Biochemist: The target is an integron gene cassette protein from Vibrionaceae: MNFDVERFKRSCVYQVAIDIETNTVEIGFSWYPDKTESLILIGLLSMSYQPDFTDEPPWMCLDFSVEFIHSMDELEQSEVLWEKGANALKDLSFPIYRFHAGSADFVFSAVCQEIEVSCIS

The starting design is an 89-residue minibinder: NAAAGGPPLNANRVEIIFYPDERELDVALLDGEEVLAQGFDIPYEEAVALVERVRMRKMREFLLRLLEQIRRRQEPGPRVRFVFFHRAR

Where do they meet?

Structural biologist: The binder's fourth strand pairs with the target backbone at Leu45, Met47 and Tyr49, while its second helix covers target Ile18, Ile20 and Phe53. These complexes are models, so every binding outcome is a prediction rather than a measurement.

Biochemist: The first candidate combines F62P and R73H in that helix with F82W in that strand. Phe62 touches target Tyr49 and Phe53, Arg73 target Ile20 and Glu21, and Phe82 target Ile20, Leu44 and Met47. Does it bind less or more avidly than the reference, our best design so far?

Structural biologist: Far less avidly, by prediction. Pro62 has no steady partner, His73 keeps only target Ile20, and Trp82 loses target Leu44. Proline may distort the helix, but the three effects can't be separated.

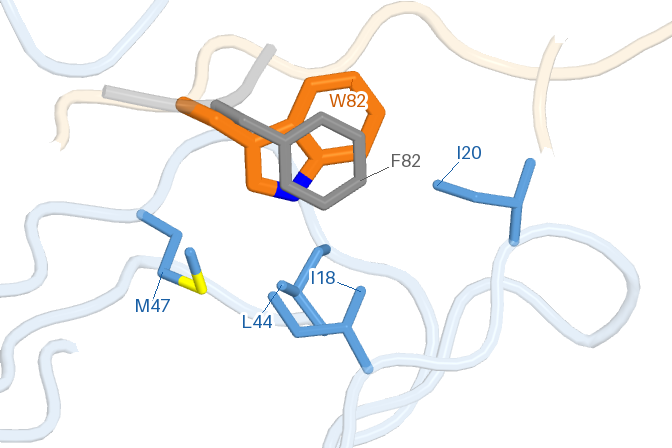
F82W, old side chain gray and new orange, with target Ile18, Ile20, Leu44 and Met47 in blue. Only one of the repeated predictions is pictured each time, with dashes for its possible hydrogen bonds; the description keeps to bonds found in a majority of the models.

Biochemist: Arg73 hydrogen-bonds to the backbone of target Ile20. Would R73M be a step backward?

Structural biologist: Yes, predicted binding worsens. Methionine still touches Ile20 but loses the hydrogen bond and the contact with target Glu21, both probably dependent on arginine's polar tip.

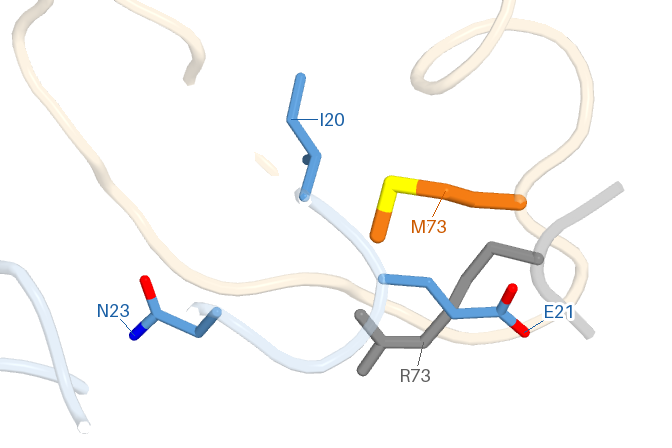
R73M with target Ile20, Glu21 and Asn23.

Biochemist: Met59, in the same helix, rests against target Phe53. Is binding preserved with M59V?

Structural biologist: Essentially preserved in the model, so the reference stays. Valine still reaches Phe53, suggesting a smaller hydrophobic group suffices.

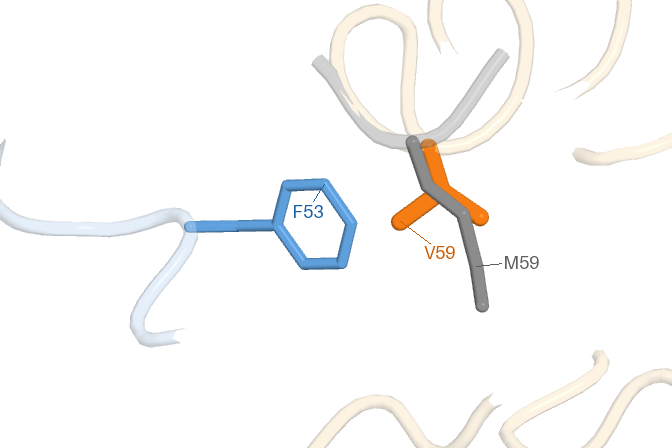
M59V with target Phe53.

Biochemist: First-strand Phe18 touches target Ile20, Phe62 target Tyr49 and Phe53, and loop residue Arg79 target Gly85. Is binding impaired by F18N, F62G and R79P together?

Structural biologist: Not at all; it's predicted to improve, and this becomes the reference. Asn18 and Gly62 make no steady target contact, while Pro79 meets target Leu81 and Ala88. Proline might brace the loop leading into the fourth strand, though no single mutation can take the credit.

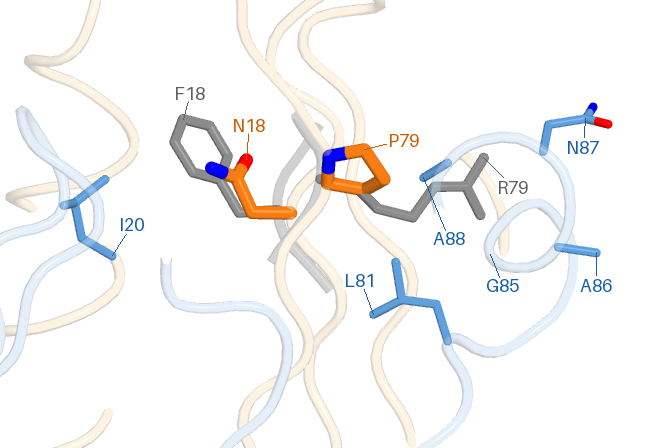
R79P and F18N with target Ile20, Leu81, Gly85 and Ala88.

Biochemist: Loop residue Glu75 has no lasting target contact. Would E75R tighten or loosen the grip?

Structural biologist: Tighten it, the prediction says, so E75R is carried forward. Arg75 lies against target Glu21, where a positive charge is plausibly more welcome than a negative one.

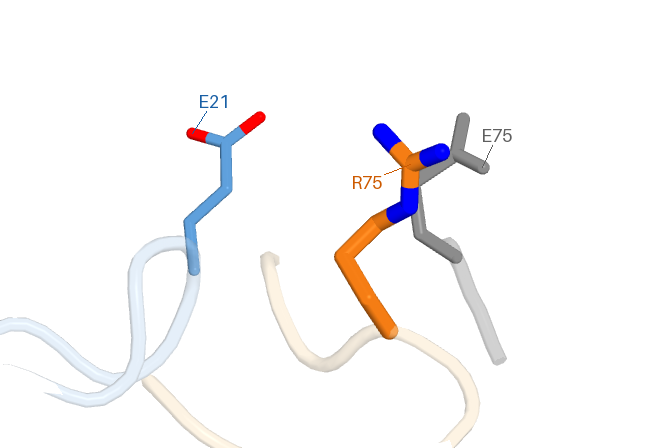
E75R with target Glu21.

Biochemist: First-strand Tyr19 leans on target Lys84. Does the Y19D candidate bind less or more avidly?

Structural biologist: Less avidly, as modelled. Aspartate hardly reaches the lysine, so its favorable charge apparently can't replace the ring's packing.

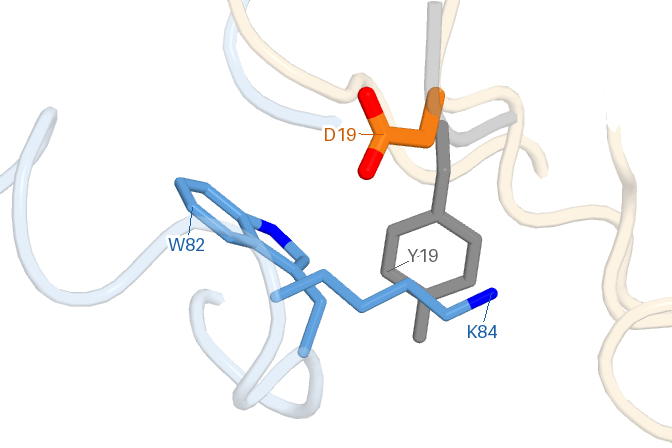
Y19D with target Trp82 and Lys84.

Biochemist: Phe82 sits among target Ile20, Leu44 and Met47. Would F82Y be a step backward?

Structural biologist: More like standing still, by prediction. Tyrosine keeps all three contacts, presumably because the rings are so similar.

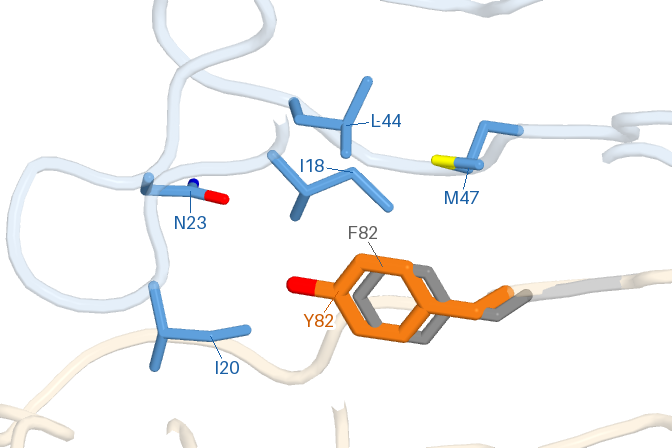
F82Y with target Ile18, Ile20, Asn23, Leu44 and Met47.

Biochemist: In that same hydrophobic patch, is binding preserved with F82W alone?

Structural biologist: No, predicted binding is reduced. Tryptophan keeps those partners and adds target Ile18, so the contacts don't explain the loss. Its bulk may fit awkwardly.

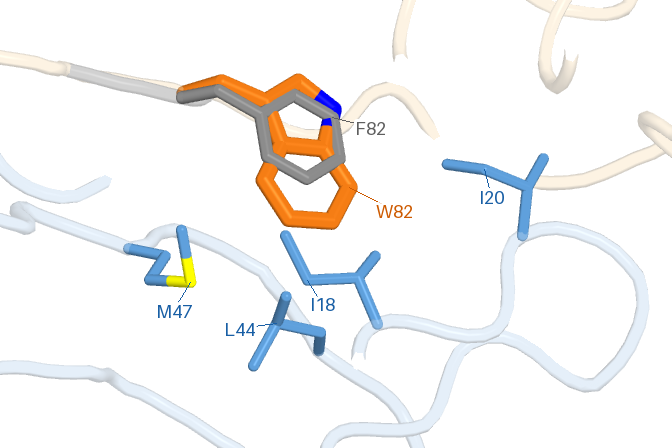
F82W with target Ile18, Ile20, Leu44 and Met47.

Biochemist: Tyr19 touches target Lys84; in the fourth strand, Phe84 touches target Tyr49, and Phe85 target Ser48, Tyr49, Gln50 and Val107. Is binding impaired by Y19D, F84I and F85R together?

Structural biologist: No, it's predicted to hold about level, leaving the reference unchanged. Asp19 loses the lysine, Ile84 keeps target Tyr49, and Arg85 retains the backbone pairing and target Gln50. Since Y19D alone fares worse, the other mutations may compensate.

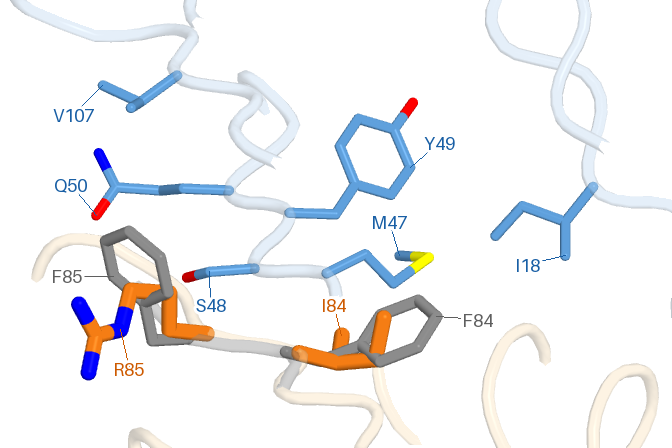
F85R and F84I with target Ser48, Tyr49, Gln50 and Val107.

Biochemist: Loop residue Arg87 hydrogen-bonds to the backbone of target Ala104. Would R87Y tighten or loosen the grip?

Structural biologist: Likely neither, according to the model. Tyr87 makes a backbone hydrogen bond with target Gln50 instead, perhaps an even trade.

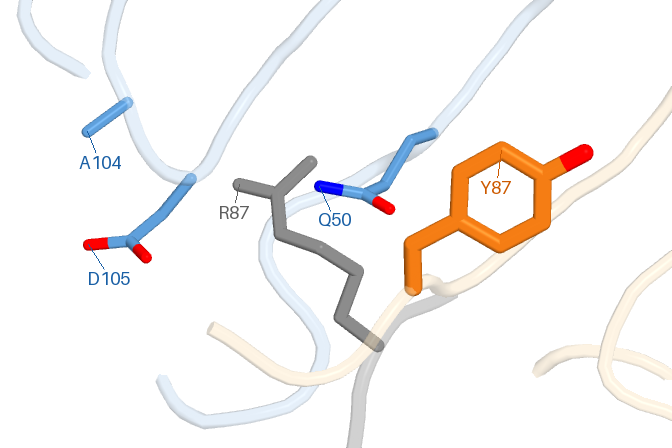
R87Y with target Gln50, Ala104 and Asp105.

Biochemist: Arg75 touches target Glu21, fourth-strand Val83 target Ser48, and Arg87 target Ala104. Does a candidate with R75Y, V83F and R87S bind less or more avidly?

Structural biologist: Less avidly, by prediction. Tyr75 only grazes target Glu21, Phe83 keeps valine's contacts, and Ser87 hydrogen-bonds to target Gln50. Losing the positive charge at 75 could matter, but that mutation isn't isolated.

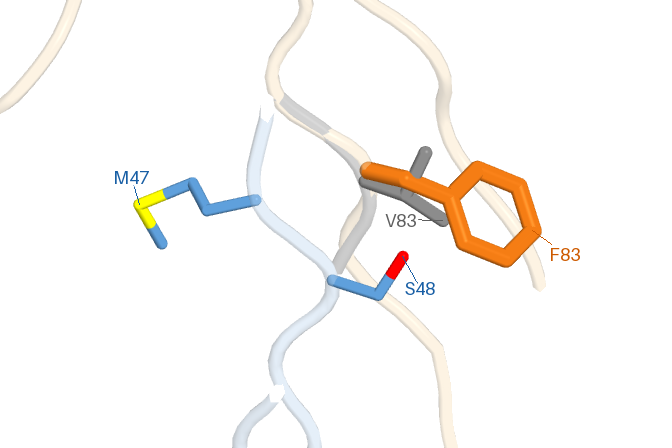
V83F with target Met47 and Ser48.

Biochemist: Ile70, in the second helix, presses against target Ile20. Would I70L be a step backward?

Structural biologist: Yes, a large one in predicted binding. Leucine still touches Ile20, but binder Leu66 and Gln69 lose their hold on target Ile18, and Arg75 leaves target Glu21. The different branching may shift how the helix sits.

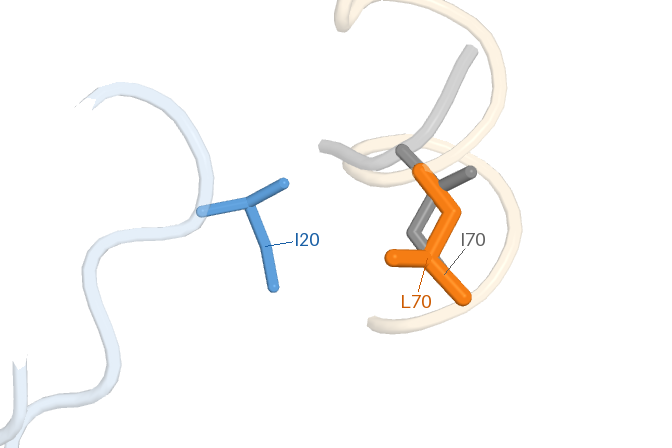
I70L with target Ile20.

Biochemist: Phe85 pairs with the backbone of target Tyr49 and lies against target Ser48, Gln50 and Val107. Is binding preserved with F85E?

Structural biologist: Preserved and improved in the prediction, making this the reference. Glu85 keeps only the pairing and target Gln50, but binder Phe84 gains target Ile18 and Phe53, and binder His86 gains target Asp52. Glutamate may let its neighbors settle closer.

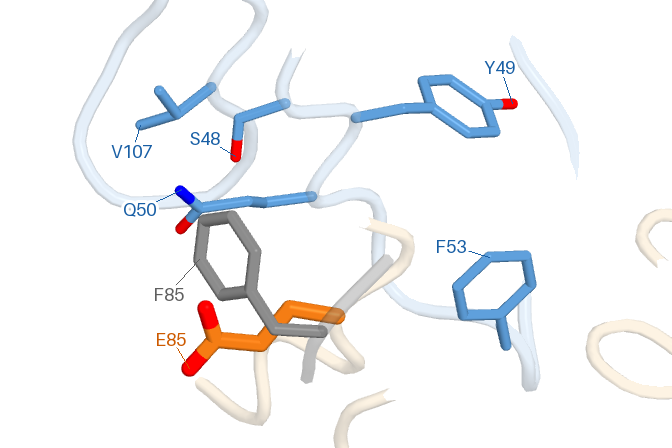
F85E with target Ser48, Tyr49, Gln50, Phe53 and Val107.

Biochemist: Arg75 touches target Glu21, fourth-strand Arg81 target Ser46 and Ser78, and Val83 target Ser48. Is binding impaired by R75N, R81L and V83Y together?

Structural biologist: Yes, impaired, as computed. Strand pairing survives, Asn75 bonds to target Glu21's backbone, and Tyr83 takes over target Ser78 from position 81. Binder Phe84 and His86 lose target Phe53 and Asp52 respectively, which may contribute, though no one mutation can be blamed.

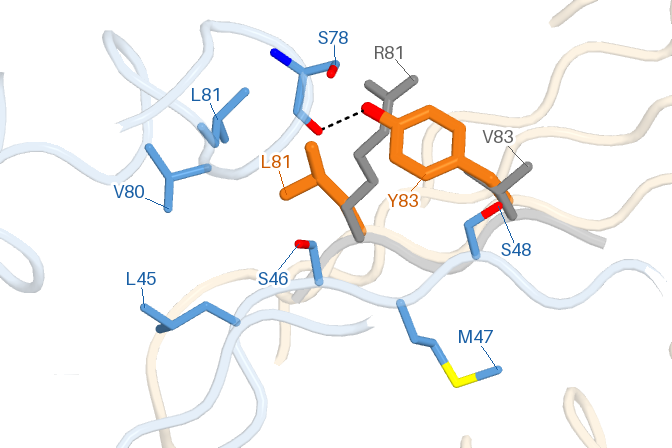
R81L and V83Y with target Ser46, Ser48, Ser78, Val80 and Leu81.

Biochemist: Arg87 now reaches target Gln50, Pro51 and Ala104 through Val107. Would R87V tighten or loosen the grip?

Structural biologist: Neither is expected. Valine keeps the backbone bond to target Pro51 and touches target Asp52 and Asp105. New salt bridges, from binder Arg75 to target Glu21 and binder Arg89 to target Asp52, may offset its shorter reach.

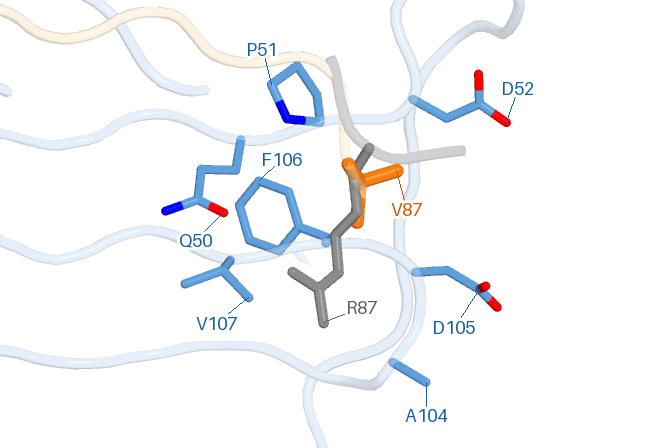
R87V with target Gln50, Pro51, Asp52 and Ala104 through Val107.

Biochemist: Arg73 now forms a salt bridge with target Glu21. Does the R73L candidate bind less or more avidly?

Structural biologist: About equally avidly, in the model. Leucine touches Glu21 without the bridge. Unlike in the R73M comparison, this reference has no hydrogen bond from Arg73 to target Ile20 to lose, which may explain the tolerance.

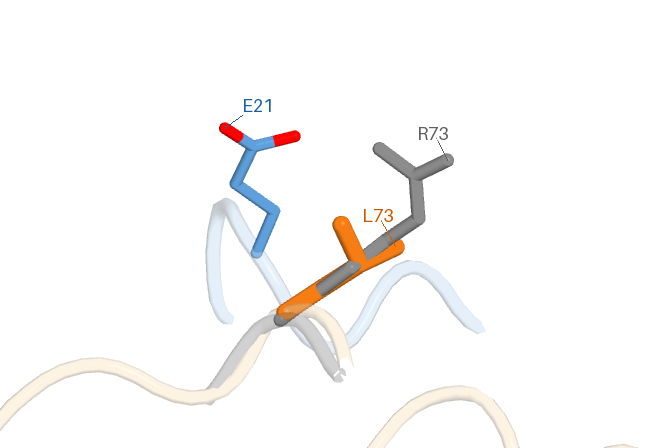
R73L with target Glu21.

Biochemist: Loop residue Glu22 lies against target Lys84. Would E22R be a step backward?

Structural biologist: No, predicted binding stays about the same. Arg22 puts a like charge near the lysine and binder Glu24 loses its salt bridge there, but binder Asp26 forms one, possibly compensating.

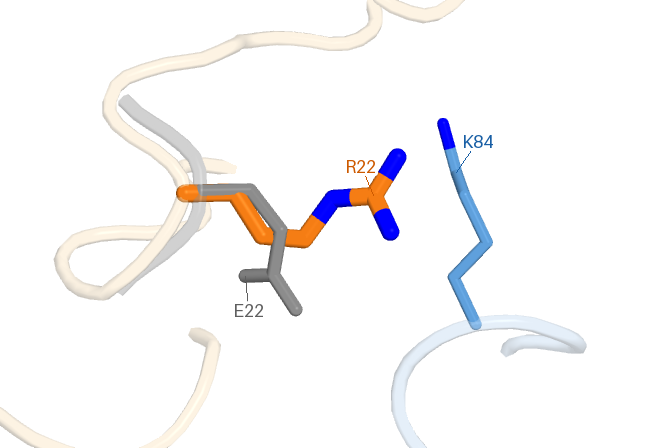
E22R with target Lys84.

Biochemist: Which design comes out best overall?

Structural biologist: The one carrying F18N, F62G, E75R, R79P and F85E. It has a confidently modelled interface and is predicted to bind far better than the start: NAAAGGPPLNANRVEIINYPDERELDVALLDGEEVLAQGFDIPYEEAVALVERVRMRKMREGLLRLLEQIRRRQRPGPPVRFVFEHRAR

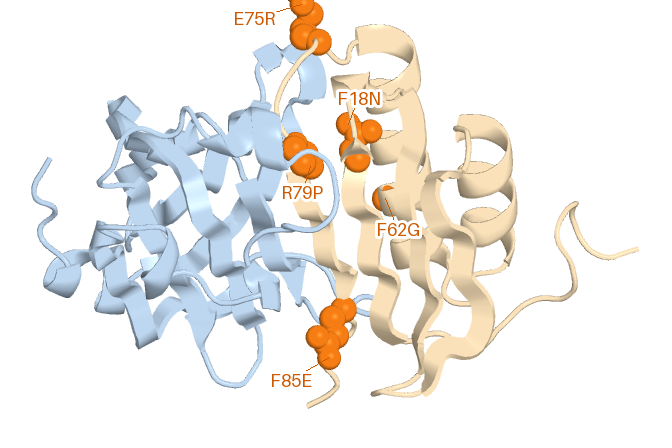
The final complex, target pale blue and binder pale orange, with side chains that differ from the start as orange spheres.

Biochemist: So what does this target want from a binder?

Structural biologist: The predictions favor a strand whose positions 81, 83 and 85 pair with the backbone of target Leu45, Met47 and Tyr49, with glutamate preferred over phenylalanine at 85. Beside it, they favor closely fitted hydrophobic side chains over target Ile18 and Ile20: Leu66, Ile70, and phenylalanine or tyrosine at 82, with Gln69 bonding to the target backbone. At the edges, they favor Arg75 near target Glu21 and Tyr19 against target Lys84. Asn18, Gly62 and Pro79 are supported only as a set, while binder positions 22, 59 and 87 tolerate the single mutations tried.

They argue against tryptophan at 82, aspartate alone at 19, removing Arg73 while it bonds to the target backbone, and especially leucine at 70, however conservative that swap looks.